User: What chemical problem does this site on PqqD, the pyrroloquinoline quinone biosynthesis peptide chaperone from Actinomycetes, pose for a nanobody?

The target sequence is: MERPVLGRGVRLIYDKTRQTHVVLHPEGVLVPNRTAVSVLELCDGVTTVPGIAEALGATYAGVREEEVGAVLARLAENGVVRWT

The starting nanobody is: EVQLVESGGGLVQAGGSLGLSCSASGLTVSTYNTGWYRQAPGKQREFVARIIRSGSTNYADTVKGRFTISRDNAKNTVYLQMNSLKPEDTAVYYCSSWGSDGDNYWGQGTLVTVSS

Folding the sequences together gives this model.
């Protein structure tokens, strides 16, 4: 199983002006939604997609592994995450 | 240079308690997510506990109720309090910080041995 981490040259920071997290990458700035931020915070390079879904399930109801995988796939397409 | 240094490992009898520390330099722990992981001989490294930068925590089911992760921002240190220790908790414990940039940082590990 694959394990996500932030992409190279990618920073996740809190933007005080927007009062939300932003993703900085060489191509620009992305403002992720709340779900994407929650997923990104768990991208430790050790936790698998099922493990991330389990961890989110402790906070949110109805978390499905398929949905977490879809969020990660979109983030990977944008270079925000990479697979290890 | 970022360094994470684990300390507090040792030999303890089953049912006992042990506190681990992860001291950081070169990064500010409040702006990173930090977690504890362990690896027993012949096994894959596994998640134990994490504290994300917001302060929220998660625990592996095998340690929930027995282990507590905490963070002291003034000391730039993350702790793992391990209570009711079992022989199956024997492992090298590692701390790791991630989620602020594209790099994951790891400490060298500290050995915890729980005897029967």

Reply: The site mixes acidic and basic side chains with hydrophobic patches and exposed backbone, so a binder must compensate for the water it displaces from polar groups. All structures and binding outcomes here are computed, with no experiment behind them.

Numbering runs sequentially along each chain, without an antibody scheme. At the start, binder N33, R53 and W98 meet target E41, while binder Y37, R50, W98 and N104 surround target D44. The CDR3 backbone pairs with target V10 and L12.

User: What does N to Q at position 104 of the binder do?

Reply: Predicted affinity decreases. In CDR3, N104 hydrogen bonds to the backbone of target D44. Glutamine keeps that bond, rests against D44 and reaches the backbone of target G45, but binder N33 loses its bond to the target E41 side chain. The extra length may be hard to accommodate. The starting design remains the parent sequence, the best so far and the basis for each comparison.

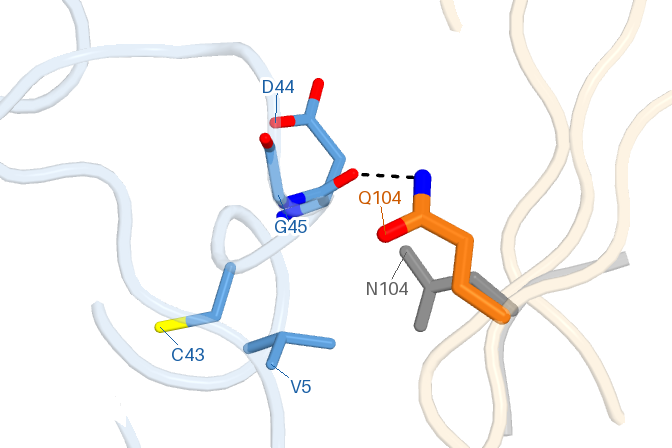
N to Q at binder position 104, with the old side chain gray, the new one orange, and target V5, C43, D44 and G45 blue. Dashes in these pictures mark polar contacts in a single prediction; only those that persist from model to model count as bonds in the text.

User: And D to K at position 103?

Reply: This mutation is predicted to weaken binding. Neither side chain at this CDR3 position makes a lasting contact with the target, so the contacts do not explain the loss.

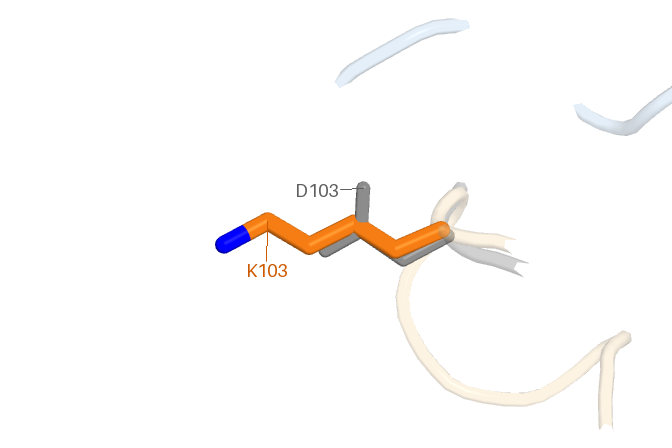
D to K at binder position 103, with no target residue near enough to draw.

User: How does D to Y at position 101 fare?

Reply: It is disfavored by the calculation. In CDR3, D101 only grazes target L6, V10 and R11, whereas tyrosine lies against R11. A bulky ring may suit this spot less than a small polar group does.

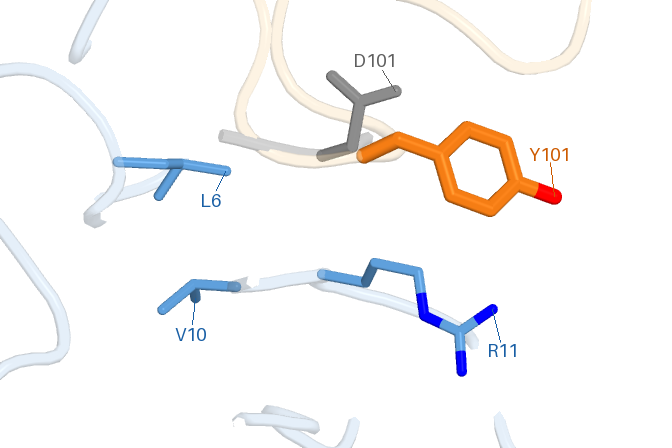
D to Y at binder position 101, beside target L6, V10 and R11.

User: What about N to H at position 104?

Reply: Predicted affinity decreases sharply. Histidine preserves the hydrogen bond to the backbone of target D44 and also presses against that residue. As with glutamine, a larger side chain adds contact without benefit, suggesting that space is limited.

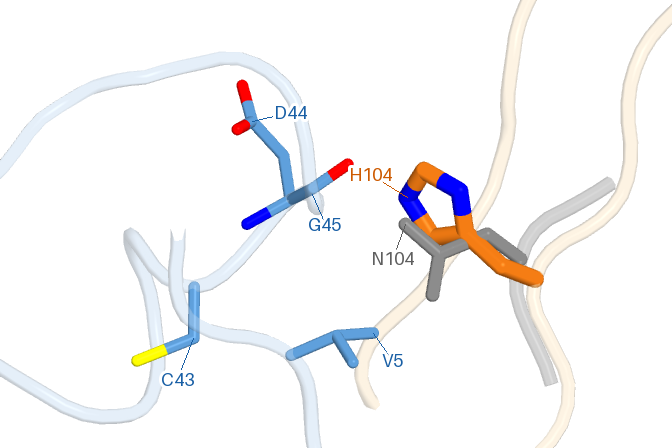
N to H at binder position 104, near target V5, C43, D44 and G45.

User: What happens with I to L at position 52?

Reply: This is predicted to strengthen binding, and the mutant becomes the parent sequence. In CDR2, I52 only brushes target E41, while leucine settles against target L42. Moving the branch one carbon farther from the backbone plausibly lets the hydrophobic side chains meet.

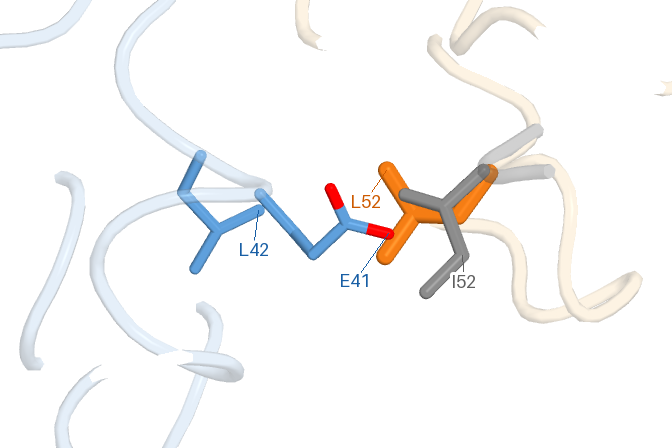
I to L at binder position 52, with target E41 and L42.

User: And G to A at position 99?

Reply: It is predicted to diminish binding greatly. In CDR3, G99 lightly touches target L6, L12 and E41, and alanine skims only L6 and L12. Binder R53 gains a bond to the target L12 backbone and binder D103 a salt bridge to target R8, but binder S100 loses its backbone pairing with L12. The loop may need glycine's flexibility or small size to lie properly along that strand.

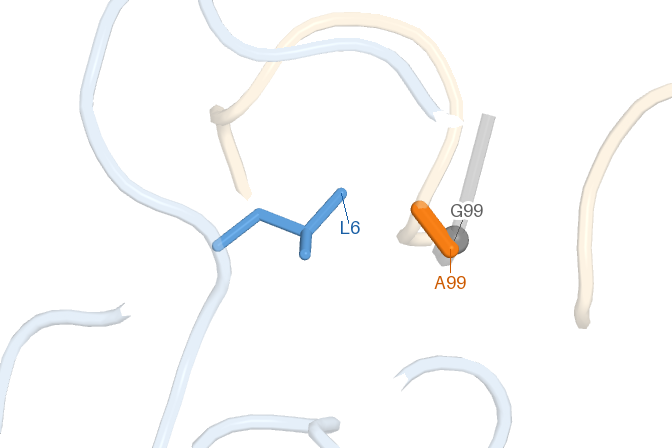
G to A at binder position 99, next to target L6.

User: With L52 in place, what does N to Q at position 104 do?

Reply: The calculation strongly disfavors it. Glutamine retains the bond to the target D44 backbone and adds packing against target V5 and D44. However, binder L52 comes away from target L42, and binder S100 loses its pairing with target L12, so the longer side chain appears to disturb other parts of the interface.

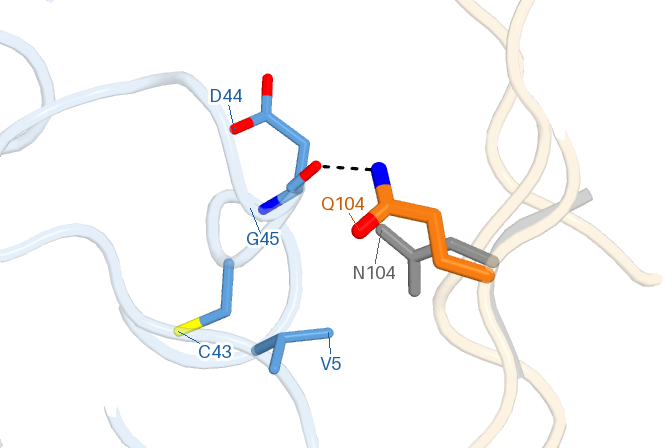
N to Q at binder position 104, among target V5, C43, D44 and G45.

User: How about S to Y at position 100?

Reply: Predicted affinity increases, and Y100 joins L52 in the parent sequence. Serine at this CDR3 position pairs with target L12 backbone to backbone. Tyrosine keeps that bond and lays its ring against target R11 and I13, while binder R53 gains a bond to the L12 backbone. The ring probably helps by covering the isoleucine and the hydrocarbon stretch of the arginine.

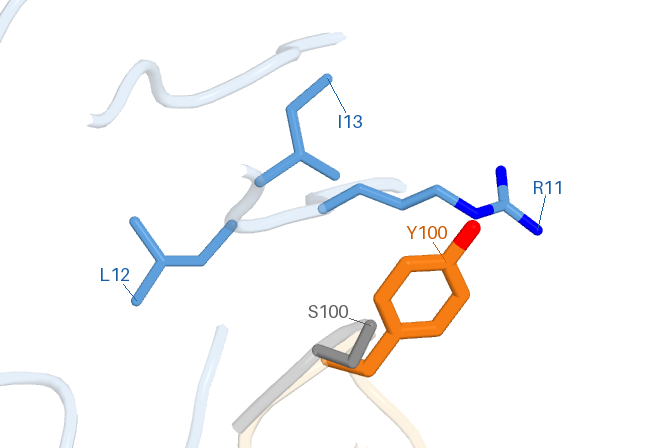
S to Y at binder position 100, alongside target R11, L12 and I13.

User: What does D to K at position 103 do in this parent sequence?

Reply: It is predicted to weaken binding substantially. Again, neither residue holds a contact with the target. Reversing the charge could affect longer-range electrostatics or loop shape, but that is conjecture.

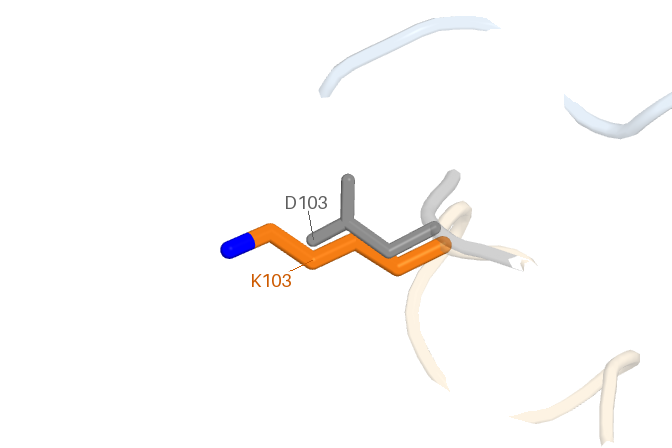
D to K at binder position 103, with no target residue within drawing distance.

User: And N to Q at position 104, now alongside Y100?

Reply: Predicted affinity decreases steeply. Glutamine still bonds to the backbone of target D44 and adds packing there, and binder L52 gains contact with target E41. These contacts do not account for the loss, though it fits a preference for the shorter asparagine.

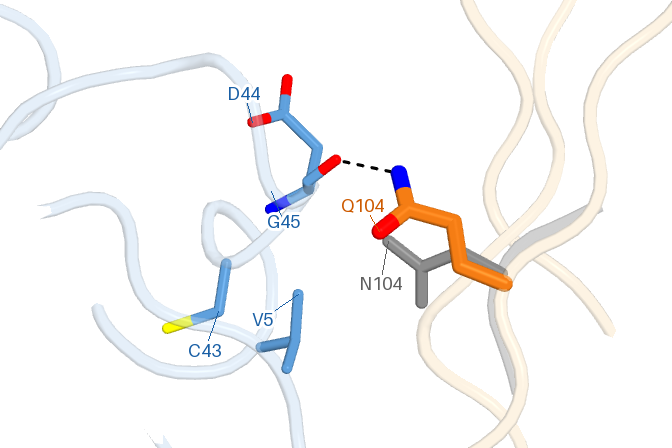
N to Q at binder position 104, shown with target V5, C43, D44 and G45.

User: What comes of R to Y at position 53?

Reply: This mutant is heavily disfavored by the calculation. In CDR2, R53 forms a salt bridge with target E41 and a hydrogen bond to the target L12 backbone. With tyrosine, the prediction finds no reliable binding arrangement, so new contacts cannot be described. Losing the positive charge is a likely cause.

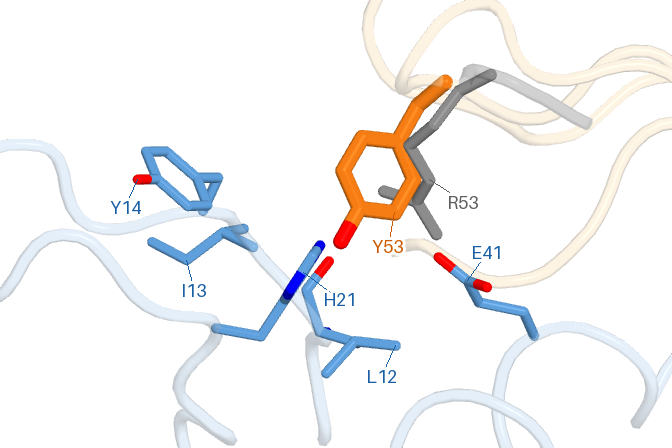
R to Y at binder position 53, with target L12, I13, Y14, H21 and E41.

User: What about N to R at position 33?

Reply: It is predicted to diminish binding. In CDR1, N33 hydrogen bonds to the backbone and side chain of target E41. Arginine instead makes a salt bridge with E41, bonds to the target L12 backbone and leans on both residues. Binder R53 loses those same polar interactions and shifts against target Y14, and binder Y100 leaves target R11. New contacts from binder L52 to E41 and binder G99 to L12 do not compensate. The two arginines seem to compete for one site.

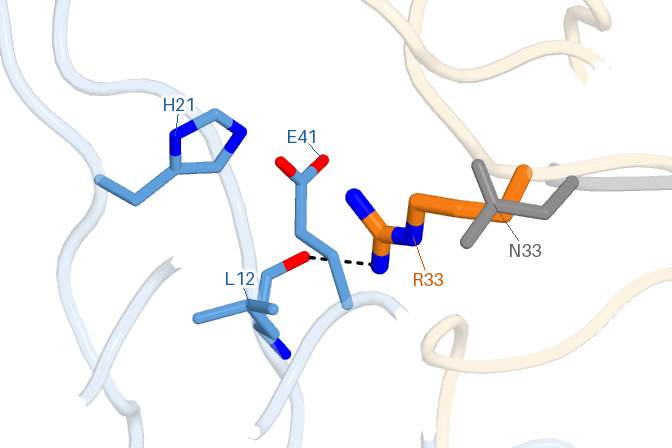
N to R at binder position 33, near target L12, H21 and E41.

User: And R to W at position 53?

Reply: Predicted affinity decreases greatly. The tryptophan mutant cannot be placed on the target with confidence. Presumably a rigid, neutral ring cannot replace the arginine's link between target E41 and the L12 backbone.

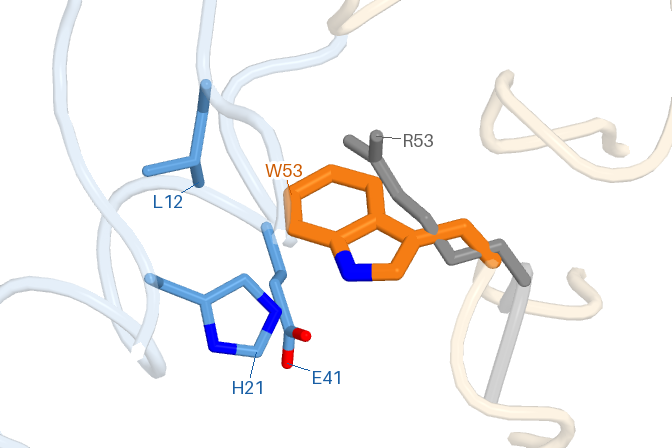
R to W at binder position 53, beside target L12, H21 and E41.

User: How does D to N at position 101 compare?

Reply: Predicted affinity is essentially unchanged, and the parent sequence keeps D101. Both side chains just skim target L6, V10 and R11. The backbone of binder G102 gains a bond to target R82, while binder R50 loses its links to target D44 and T47. The negative charge at binder position 101 appears dispensable.

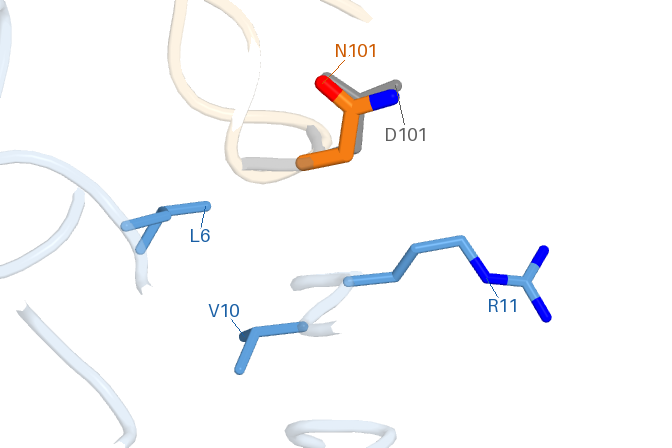
D to N at binder position 101, with target L6, V10 and R11.

User: What about D to L at position 101?

Reply: Leucine is predicted to weaken binding markedly. It rests against target R11, which aspartate hardly reaches. Taken with tyrosine and asparagine, this suggests that the position suits a small polar residue better than a larger, more hydrophobic one.

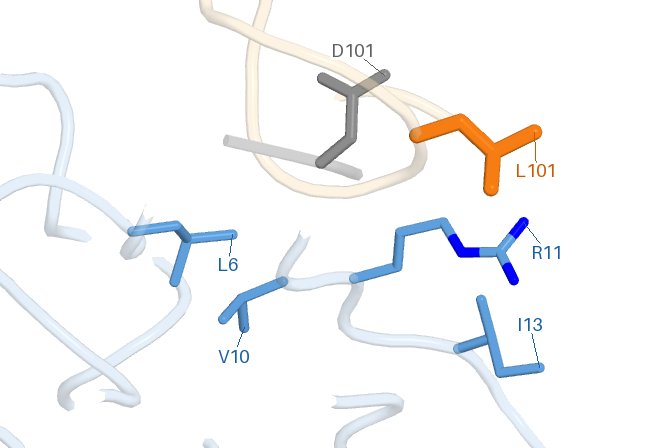
D to L at binder position 101, near target L6, V10, R11 and I13.

User: What does R to G at position 50 do?

Reply: It is predicted to diminish binding severely. In CDR2, R50 lies against target L42, forms a salt bridge with target D44 and hydrogen bonds to target T47. Glycine maintains none of this, and the nanobody shifts on the target. The arginine probably helps set the binding orientation.

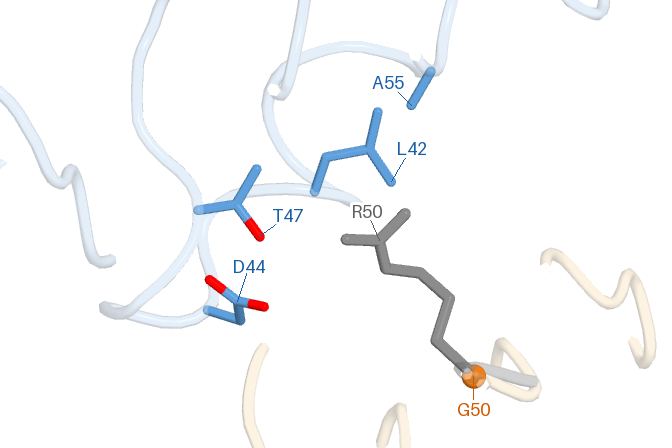
R to G at binder position 50, with target L42, D44, T47 and A55.

User: And R to Q at position 53?

Reply: The calculation strongly disfavors it. Glutamine gives up the arginine's bonds to target E41 and L12 and only brushes target H21. Binder N33 also loses its bond to the E41 side chain, although binder L52 gains contact with E41 and binder G102 with target R82. Every neutral replacement tried here fares badly, pointing to a need for arginine's charge and reach.

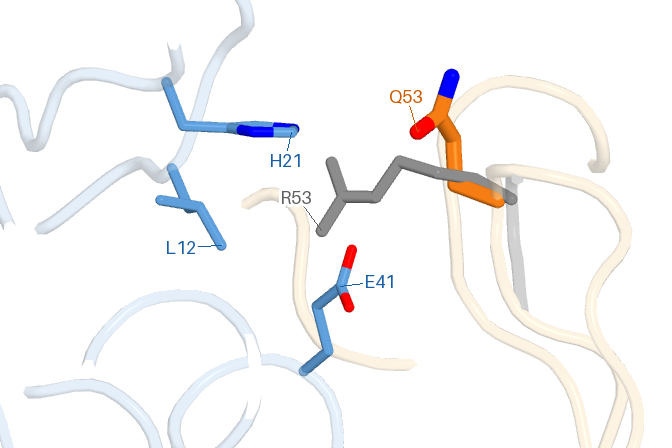
R to Q at binder position 53, alongside target L12, H21 and E41.

User: How does N to W at position 58 fare?

Reply: Predicted affinity decreases. In CDR2, N58 makes only glancing contact with target L42 and A55, while tryptophan sits against target A55 and A58. Those small alanines may offer too little surface to repay a large ring.

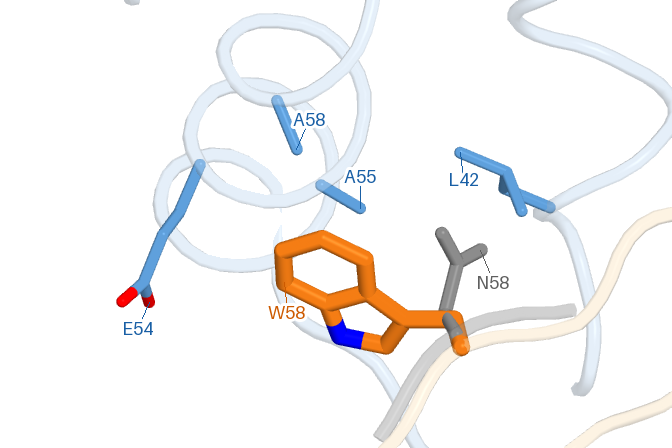
N to W at binder position 58, near target L42, E54, A55 and A58.

User: And N to F at position 58?

Reply: This is predicted to weaken binding. Phenylalanine trades the faint contacts with target L42 and A55 for an equally faint one with target T59. Neither aromatic residue seems to find a useful pocket.

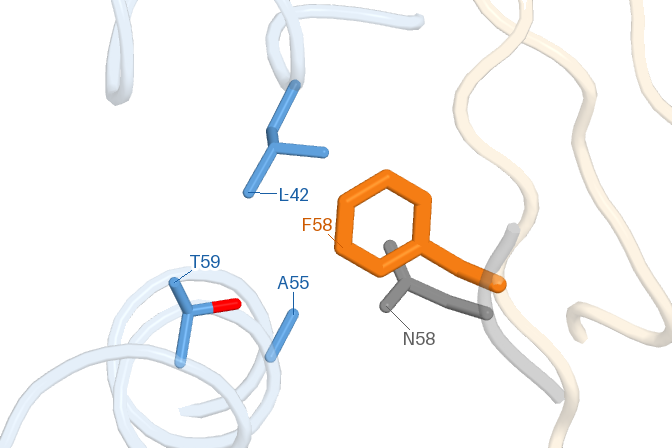
N to F at binder position 58, with target L42, A55 and T59.

User: Which design comes out best overall?

Reply: It is the one carrying I to L at position 52 and S to Y at position 100. Together they are predicted to boost binding greatly over the start, though the modelled interface is only moderately confident.

Its sequence is: EVQLVESGGGLVQAGGSLGLSCSASGLTVSTYNTGWYRQAPGKQREFVARILRSGSTNYADTVKGRFTISRDNAKNTVYLQMNSLKPEDTAVYYCSSWGYDGDNYWGQGTLVTVSS

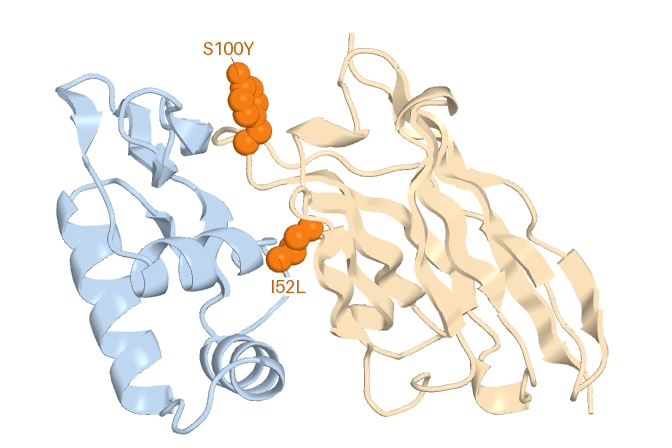
The whole final complex, with the target pale blue, the binder pale orange and the side chains that differ from the start as orange spheres.

User: So what does this target want from a binder?

Reply: The predictions favor arginines at binder positions 50 and 53, paired with target D44 and E41 respectively, and compact asparagines at 33 and 104 for hydrogen bonding. They favor a CDR3 whose backbone pairs with target V10 and L12, with glycine at 99 and a tyrosine at 100 covering target R11 and I13. Leucine is preferred to isoleucine at binder position 52, although its contact with target L42 is not steady across models. Binder Y37, W98 and W106 supply aromatic packing around target D44 and V46, but no mutant tests them.

On the binder, the predictions argue against neutral replacements for either arginine, a competing arginine at 33, larger residues at 99 or 104, bulky hydrophobic groups at 58 or 101, and lysine at 103. Added contact alone is often disfavored, so extra packing is best judged by whether it fits around the existing salt bridges and backbone hydrogen bonds.